Student: The target is a DUF4286 family protein from unclassified Dysgonomonas: MFIYNTTFHIDDDILDDGLVFLKKVYIPQALVSGELYEARLSFIHHQHEESGSSFSLQFRTQSVEDLNNWAQTDGFILQQKMVELFGNKMTGFNTLLEEIDFYK

The starting nanobody, numbered sequentially along its chain, is: EVQLQESGGGLVQAGGSLRLSCAASGSTFNIDMTGWYRQAPGKQREVVAVIFDDGSTIYVDSVKGRFTISRDNAKNTVYLQMNSLKPEDTAVYYCNVEKLSRSALSEWGKGTLVTVSS

Folding the sequences together gives this model.
Amino acid sequence: MFIYNTTFHIDDDILDDGLVFLKKVYIPQALVSGELYEARLSFIHHQHEESGSSFSLQFRTQSVEDLNNWAQTDGFILQQKMVELFGNKMTGFNTLLEEIDFYK
Amino acid sequence: EVQLQESGGGLVQAGGSLRLSCAASGSTFNIDMTGWYRQAPGKQREVVAVIFDDGSTIYVDSVKGRFTISRDNAKNTVYLQMNSLKPEDTAVYYCNVEKLSRSALSEWGKGTLVTVSS
């Protein structure tokens, strides 16, 4: 089982709009195909400094193949919408995680 | 099928105001978001403002504080209040409605011209 993580950085002057975009556009659209599921949006606390705010958005996915199919379709569309609205004031960095073990 | 009719465009001096209207009729899908877009001559169409079904909004930086998007559900109409207009706001303004899905169902209006003179 895989976790697709994107770390978003959102400049201060567009923070509220960037969060609206994640909640109303990105997450609903990302979930439509079922290739990604179980969205989790988290604020990333920084201890040092900051300019802007960072958020982790995580989805589960069954396979790298499902992720690649999503990335070429919904993911591509969502990236274009984000750039159109925010330019370089909102950026994302993607990381693919594979769950090794779960401990309760 | 949704049909969209824009109105309210025209000629206005810099610093002036206009209110655009987008009246929707018909409907064959649930609309997730409604937006105003604009296209200046020789340029690509760009987003201006978007409003969602719960009333939340997104604005492009160049219009923040000057433009306000709003909705009147009783009239099935979305508005764009444009204040402090600048010559660079000159464009054809289009209304768009969208269902967020893999199929990307959307409809466009025919556009209304806004000309801002100095």
């Amino acid at each position: 089982m895989f976790i697709y993580n994107t770390t978003f950085h959102i400049d201060d002057d567009i923070l509220d709009d960037g969060l609206v975009f994640l909640k109303k556009v990105y997450i609903p659209q990302a979930l439509v195909s079922g290739e990604l599921y179980e969205a989790r949006l988290s604020f990333i606390h920084h201890q040092h400094e900051e300019s802007g705010s960072s958020f982790s958005l995580q989805f589960r996915t069954q396979s790298v193949e499902d992720l690649n199919n999503w990335a070429q379709t919904d993911g591509f569309i969502l990236q274009q919408k984000m750039v159109e609205l925010f330019g370089n004031k909102m950026t994302g960095f993607n990381t693919l995680l594979e769950e090794i073990d779960f401990y309760k | 099928e949704v049909q969209l009719q824009e109105s309210g465009g025209g000629l206005v001096q810099a610093g002036g105001s206009l209110r655009l209207s987008c009246a929707a009729s018909g409907s064959t899908f649930n609309i997730d978001m409604t937006g105003w877009y604009r296209q200046a001559p020789g340029k690509q169409r760009e987003v201006v403002a978007v409003i969602f079904d719960d009333g939340s909004t997104i604005y492009v930086d160049s219009v923040k504080g000057r433009f306000t998007i709003s909705r009147d559900n009783a009239k099935n109409t979305v508005y764009l209040q444009m204040n402090s207009l600048k010559p660079e706001d000159t464009a054809v303004y289009y209304c768009n409605v969208e269902k967020l899905s893999r199929s990307a169902l959307s409809e466009w209006g025919k556009g209304t011209l806004v000309t801002v003179s100095s």

Tutor: Every structure and outcome here is a computed prediction, not a laboratory measurement.

Student: How does the nanobody fare with p.Leu100Ser/p.Ser106Glu?

Tutor: It ranks far worse than the starting design, which remains the current lead. In the binder's CDR3, Leu100 packs against target Val25, while Ser106 has no steady partner. The variant has no reliable pose. Replacing a nonpolar side chain with a small polar one may cost useful packing, but the edits are not separated here.

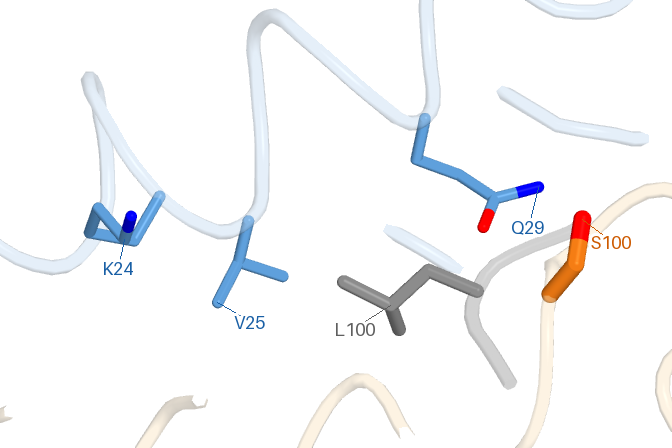
The p.Leu100Ser edit is overlaid on the earlier pose near target Lys24, Val25 and Gln29, with the old side chain gray, the new one orange and target residues blue. Here and below, any dashes link polar atoms that lie close in one sampled model; a bond that most other predictions lack is treated as absent in the text.

Student: What about p.Tyr59Ile/p.Ser101Ile?

Tutor: The ranking is about the same, so the current lead stays. In CDR2, Tyr59's backbone hydrogen bond to target Asp17 fades to a glancing contact. In CDR3, position 101 trades a backbone hydrogen bond to target Gln29 for packing on target Val32, and binder Arg102 loses its salt bridge to target Glu35. The new packing may offset the polar losses.

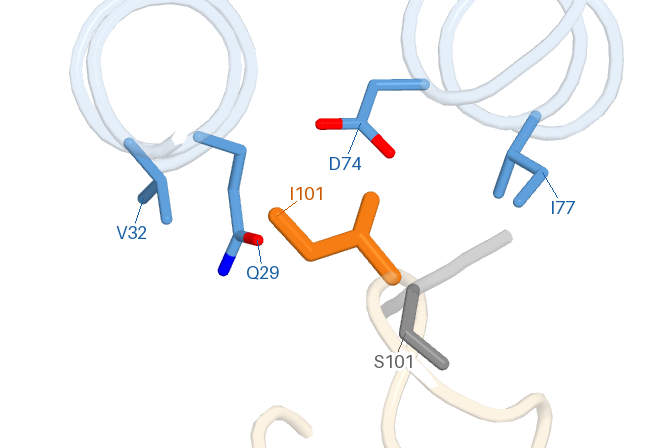
The p.Ser101Ile edit appears near target Gln29 and Val32, with the old binder overlaid on the new pose.

Student: And p.Glu98Leu/p.Leu100Ser/p.Ser106Glu?

Tutor: This also ranks level with the current lead and is not kept. The pose shifts. In CDR3, Glu106 takes over Glu98's salt bridge to target Lys81, though it lies near the like-charged target Glu84, and Leu98 and Ser100 only graze the target. Binder Met33 and Tyr37 also engage Lys81, while binder Val47, Phe52 and Ile58 lose some packing. Adding Leu98 thus rescues the first variant, perhaps by making way for Glu106.

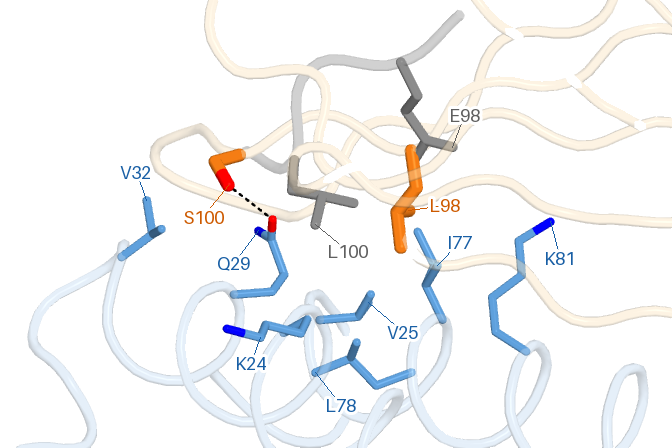
The p.Leu100Ser and p.Glu98Leu edits are shown with target Val25, Gln29, Ile77 and Lys81.

Student: What happens in CDR2 with p.Ser56Gly/p.Ile58Leu?

Tutor: That variant ranks far worse. Binder Ser56 only brushes the target, but Ile58 nestles against target Asp17, Val20, Phe21, Leu85 and Phe86. No dependable pose remains. Leucine's different branching might fit this mostly nonpolar patch poorly, or glycine might loosen the loop.

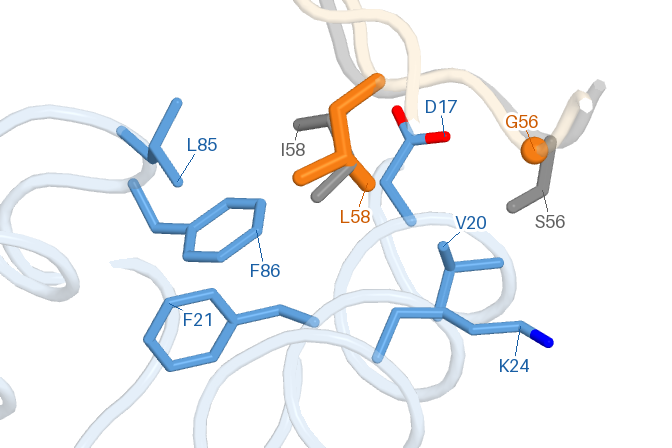
The p.Ile58Leu and p.Ser56Gly edits are drawn with target Asp17, Val20, Phe21, Leu85 and Phe86.

Student: How does p.Leu100Ser do alone?

Tutor: Far worse than the current lead, with no convincing pose. This edit is therefore enough to cause a drop, probably through the lost packing on target Val25. Serine has been tolerated only in the shifted pose, with binder Leu98 and Glu106 together.

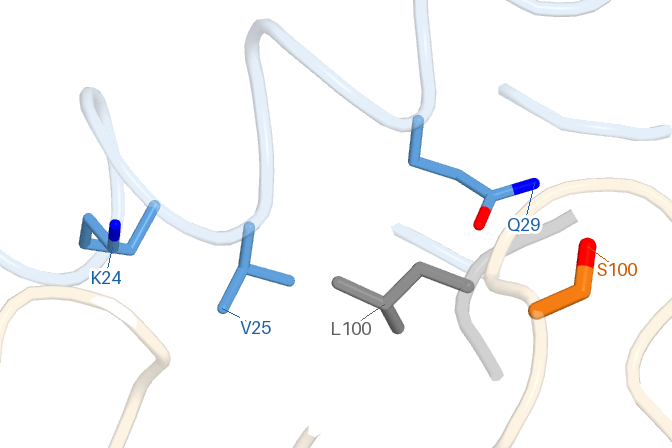
The p.Leu100Ser edit is laid onto the earlier pose beside target Lys24, Val25 and Gln29.

Student: Next is p.Phe52Trp/p.Tyr59Phe/p.Arg102Pro.

Tutor: It ranks far worse, and its placement is uncertain. Binder Phe52 rests on target Val20, Lys24 and Val25, where tryptophan may be too bulky. Arg102, in CDR3, forms salt bridges with target Glu35 and Asp74 and a hydrogen bond with Thr73, which proline's side chain cannot supply. The edit at 59 removes only a hydroxyl, but its share is unknown.

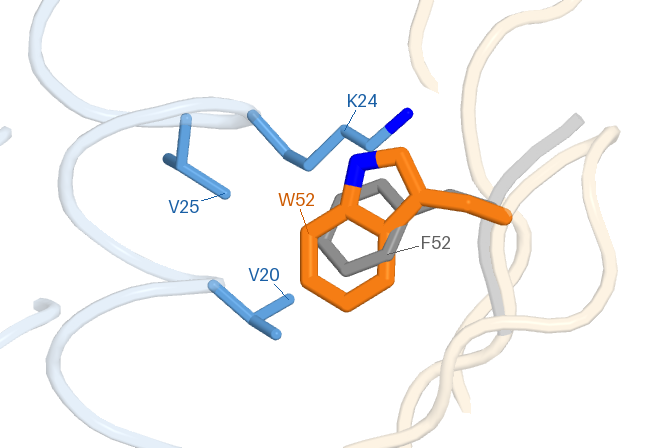
The p.Phe52Trp edit is shown against target Val20, Lys24 and Val25.

Student: What comes of p.Tyr59His/p.Glu98Trp/p.Arg102Leu?

Tutor: The ranking is far worse, without a trustworthy pose. The binder gives up both the acid that pairs with target Lys81 and the base that pairs with target Glu35 and Asp74. Losing those complementary charges is a plausible cause, though His59 or tryptophan's bulk could contribute.

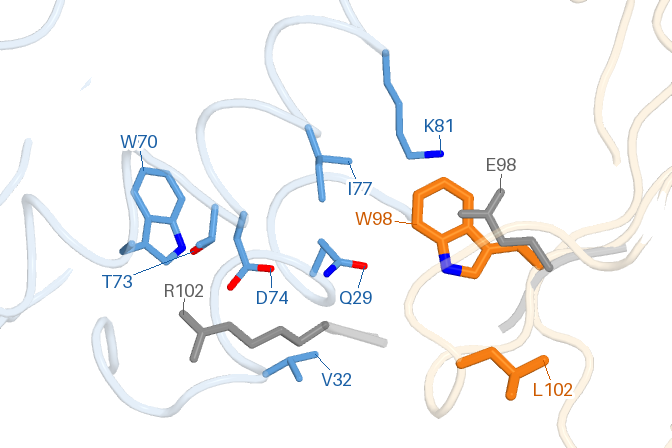
The p.Arg102Leu and p.Glu98Trp edits are overlaid on the earlier pose near target Thr73, Asp74 and Lys81.

Student: And with p.Asp54Tyr/p.Glu98Asp/p.Arg102Tyr?

Tutor: This ranks far worse too, and no clear pose emerges. In CDR2, Asp54 forms a salt bridge with target Lys24, so the tyrosines remove charges from separate parts of the interface. Binder Asp98 keeps its charge but may be too short to reach target Lys81.

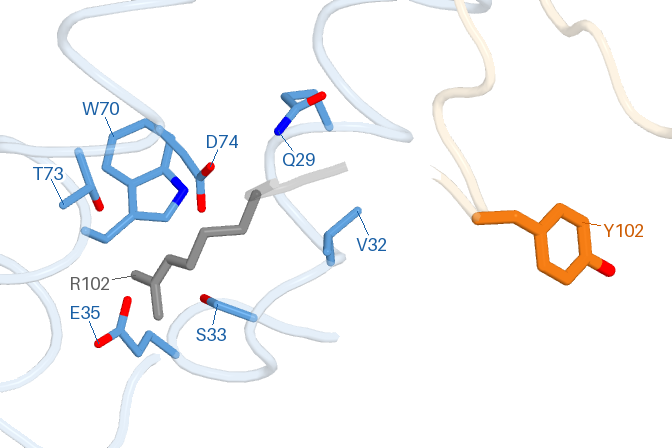
The p.Arg102Tyr edit is placed on the earlier pose near target Glu35, Thr73 and Asp74.

Student: What does p.Glu98Leu do by itself?

Tutor: It ranks worse, though the drop is less severe. The pose is again unreliable. Leucine cannot form the salt bridge to target Lys81, and with serine still at binder position 106, no acid is there to take over.

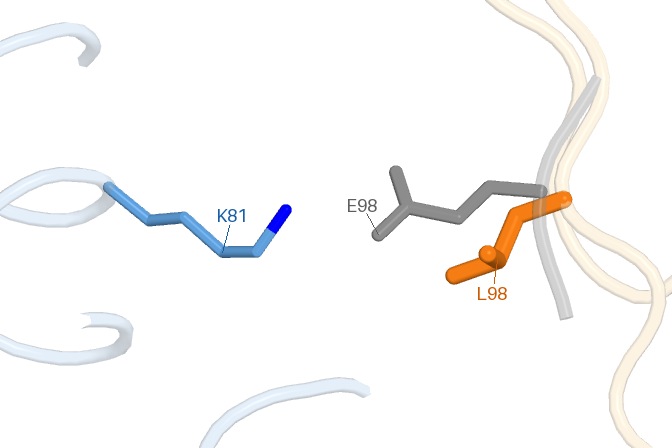
The p.Glu98Leu edit is superimposed on the earlier pose next to target Lys81.

Student: How about p.Asp54Leu/p.Tyr59Asp/p.Arg102Met?

Tutor: The result ranks far worse, with no settled pose. The binder's charged partners for target Lys24, Glu35 and Asp74 become nonpolar, and Asp59 may bring a repelling charge near target Asp17. Every variant that removes the charge at 102 has fared badly, but always alongside other edits.

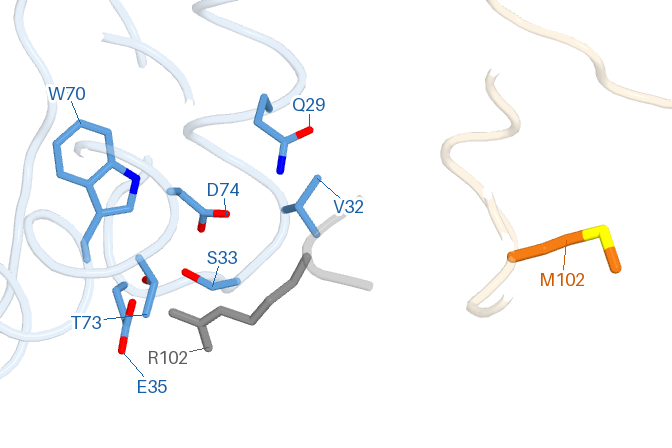
The p.Arg102Met edit is set on the earlier pose near target Glu35, Thr73 and Asp74.

Student: Where does p.Glu98Met/p.Ser101Val land?

Tutor: It ranks far worse and cannot be placed with confidence. Methionine, like leucine, leaves target Lys81 without its acidic partner. Valine might also disturb the binder's backbone hydrogen bond to target Gln29, although the similar isoleucine was tolerated at 101 in another combination.

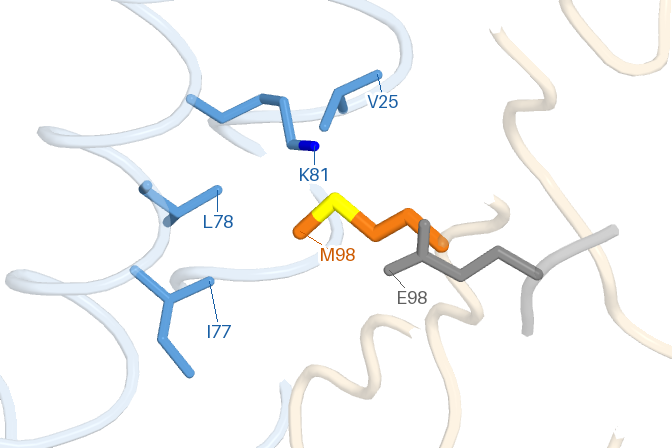
The p.Glu98Met edit is shown among target Val25, Ile77, Leu78 and Lys81.

Student: And p.Asp32Ile/p.Phe52Leu/p.Ser106Glu?

Tutor: This ranks far better and becomes the current lead. In CDR1, Asp32 has no steady contact, whereas Ile32 lightly touches target Val25. The smaller Leu52 keeps packing on target Lys24 and Val25 but leaves Val20. Glu106 forms a salt bridge with target Lys81, binder Met33 packs on that lysine, and framework Tyr37 hydrogen-bonds to it and to target Glu84.

Meanwhile, binder Ile58 loses target Val20 and Leu85, and Tyr59 loses its bond to target Asp17. The network around Lys81 may outweigh those losses, but no single edit can take the credit.

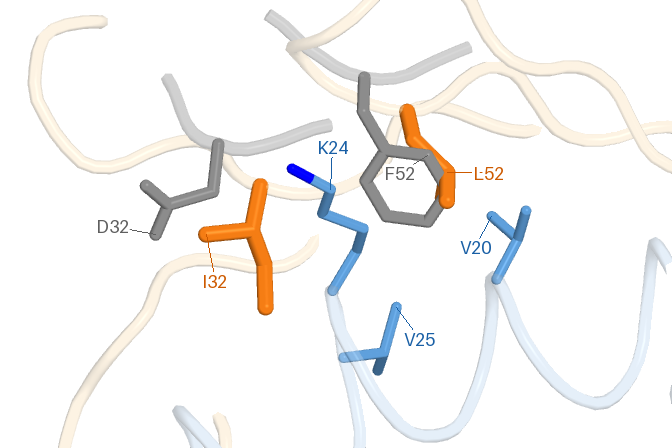
The p.Phe52Leu and p.Asp32Ile edits appear with target Val20, Lys24 and Val25.

Student: Building on that, what does p.Asp54Val/p.Arg102Lys give?

Tutor: It ranks better, and both edits are carried forward. Binder Val54 packs on target Lys24 in place of the salt bridge, while Leu52 loses touch with that lysine. Binder Arg102 by now packs on target Ser33, and Lys102 does likewise, keeping the positive charge. These contacts do not readily explain the gain.

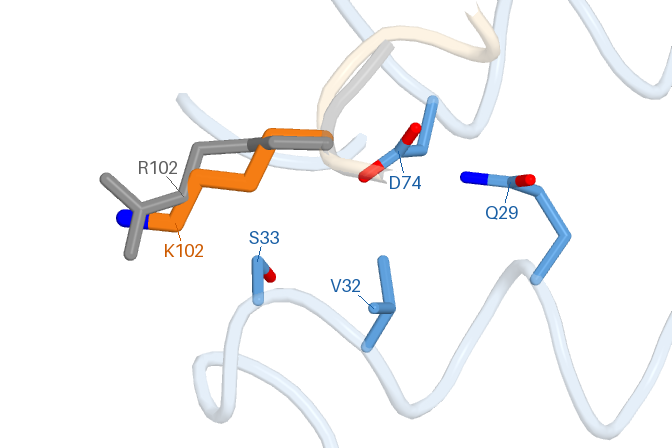
The p.Arg102Lys edit is drawn with target Gln29, Val32, Ser33 and Asp74.

Student: What about p.Glu98Leu in this background?

Tutor: Here it ranks better and joins the current lead. Leu98 gives up the salt bridge and just grazes target Val25 and Ile77. Packing appears between binder Ile32 and target Val25, binder Met33 and target Phe21, and binder Tyr37 and target Glu84, although binder Ser103 loses a backbone hydrogen bond to target Asp74. With Glu106 now serving target Lys81, a second acid is probably dispensable, which would explain why the same edit hurt earlier.

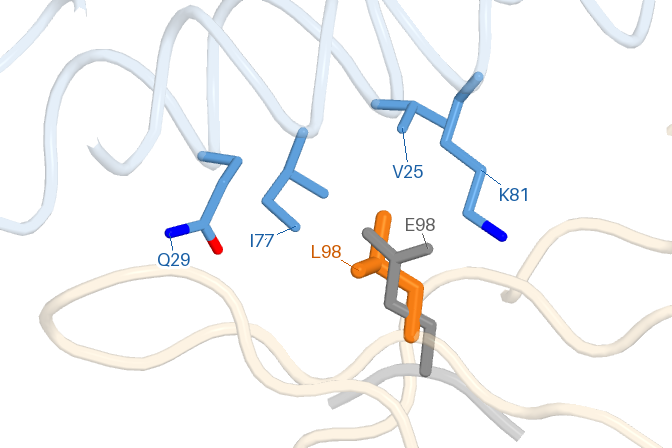
The p.Glu98Leu edit is shown with target Val25, Gln29, Ile77 and Lys81.

Student: How does p.Ile32Leu/p.Ile58Leu compare?

Tutor: It ranks worse, so both isoleucines stay. Binder Leu32 still packs on target Val25, and Leu58 on target Asp17 and Phe86. Elsewhere, however, binder Met33 loses target Phe21, and framework Val47 loses target Glu84. Side-chain branching may matter for how neighbouring residues sit.

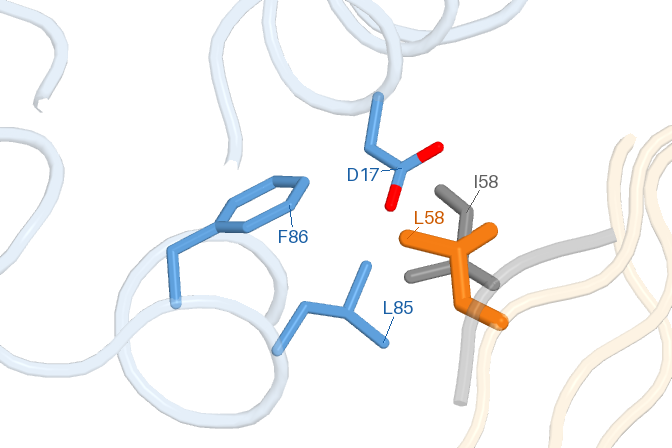
The p.Ile58Leu edit is pictured beside target Asp17, Leu85 and Phe86.

Student: And p.Phe29Ser/p.Met33Glu/p.Ser101Val?

Tutor: This variant ranks worse than the current lead. In CDR1, Glu33 adds a salt bridge to target Lys81 but loses methionine's packing on target Phe21. Binder Val101 keeps the backbone hydrogen bond to target Gln29, and Leu98 gains packing on Lys81. A charge may be a poor fit beside Phe21. Binder position 29 has no steady contact either way, though losing its ring could affect the loop.

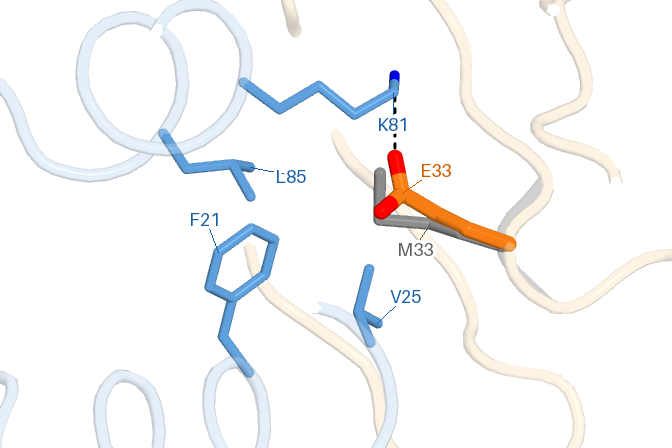
The p.Met33Glu edit is shown among target Phe21, Val25, Lys81 and Leu85.

Student: What is the outcome for p.Ile32Trp/p.Leu52Met/p.Ser101Tyr?

Tutor: It ranks far worse, with no credible pose. Binder Ile32 and Leu52 both pack on target Val25, and Ser101 lies against target Gln29. Large rings and a longer chain may crowd this helical surface, though any of the edits could be responsible.

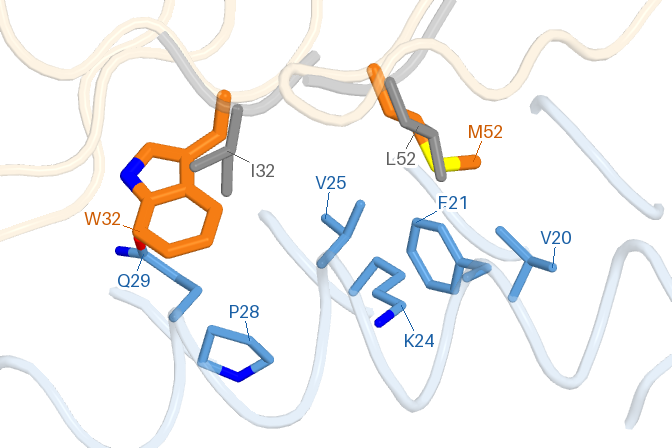
The p.Leu52Met and p.Ile32Trp edits are drawn near target Lys24, Val25, Pro28 and Gln29.

Student: What about p.Leu52Asp/p.Asn96Ser?

Tutor: The ranking is far worse, and the pose is unresolved. Binder Asp52 would put a charge against nonpolar target Val25. At the base of CDR3, Asn96 hydrogen-bonds to target Lys81, which the shorter serine may not reach.

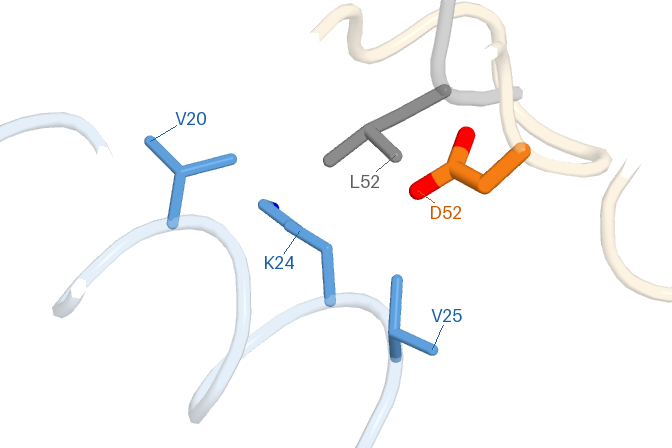
The p.Leu52Asp edit appears beside target Val20, Lys24 and Val25.

Student: And the reversion p.Val54Asp?

Tutor: It ranks about the same, so valine stays. Binder Asp54 packs on target Lys24 and restores the salt bridge, and Leu52 regains contact with that lysine, but binder Met33 loses target Phe21. This hints that Lys102 drove the earlier paired gain, although the background has since changed.

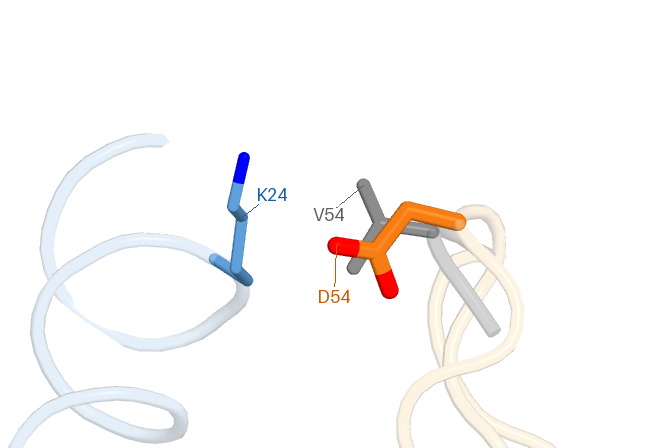
The p.Val54Asp edit is shown next to target Lys24.

Student: Which design is best overall?

Tutor: The one carrying p.Asp32Ile/p.Phe52Leu/p.Asp54Val/p.Glu98Leu/p.Arg102Lys/p.Ser106Glu. It ranks far better than the start, and its interface is predicted with confidence. Its sequence is: EVQLQESGGGLVQAGGSLRLSCAASGSTFNIIMTGWYRQAPGKQREVVAVILDVGSTIYVDSVKGRFTISRDNAKNTVYLQMNSLKPEDTAVYYCNVLKLSKSALEEWGKGTLVTVSS

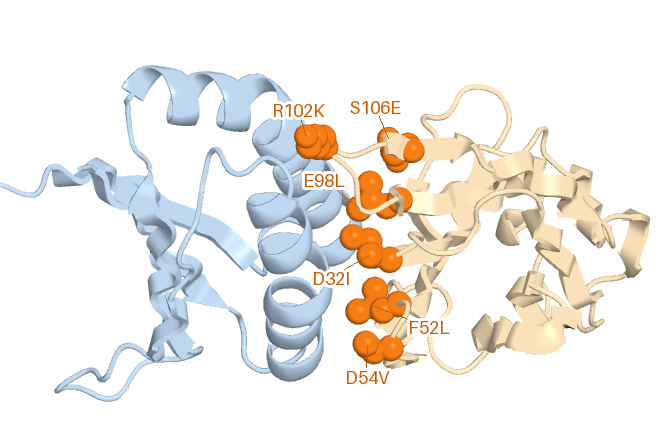
The whole final complex shows the target in pale blue, the binder in pale orange and side chains that differ from the start as orange spheres.

Student: So what does this target want from a binder?

Tutor: The predictions favor an acidic partner for target Lys81, here binder Glu106, supported by hydrogen bonds from Tyr37 and Asn96. With that in place, leucine is preferred to glutamate at binder position 98.

They also favor medium-sized nonpolar side chains along the target's helices. Binder Ile32 and Leu52 cover Val25, Met33 meets Phe21, Val47 and Val50 meet Leu85, Ile58 reaches Asp17 and Phe86, and Leu100 lies on Pro28, Gln29 and Val32. Around these, binder Asp61 pairs with target Lys89, and the backbones of binder Ser101 and Ala104 bond to target Gln29 and Asp74. Binder position 54 accepts valine or aspartate, and 102 seems best kept positive.

The predictions argue against leaving target Lys81 without an acid or shrinking binder Leu100 to serine on its own. Less certainly, because those edits came in combinations, they discourage tryptophan at binder positions 32 and 52, acids at 33 and 52, and leucine at 58.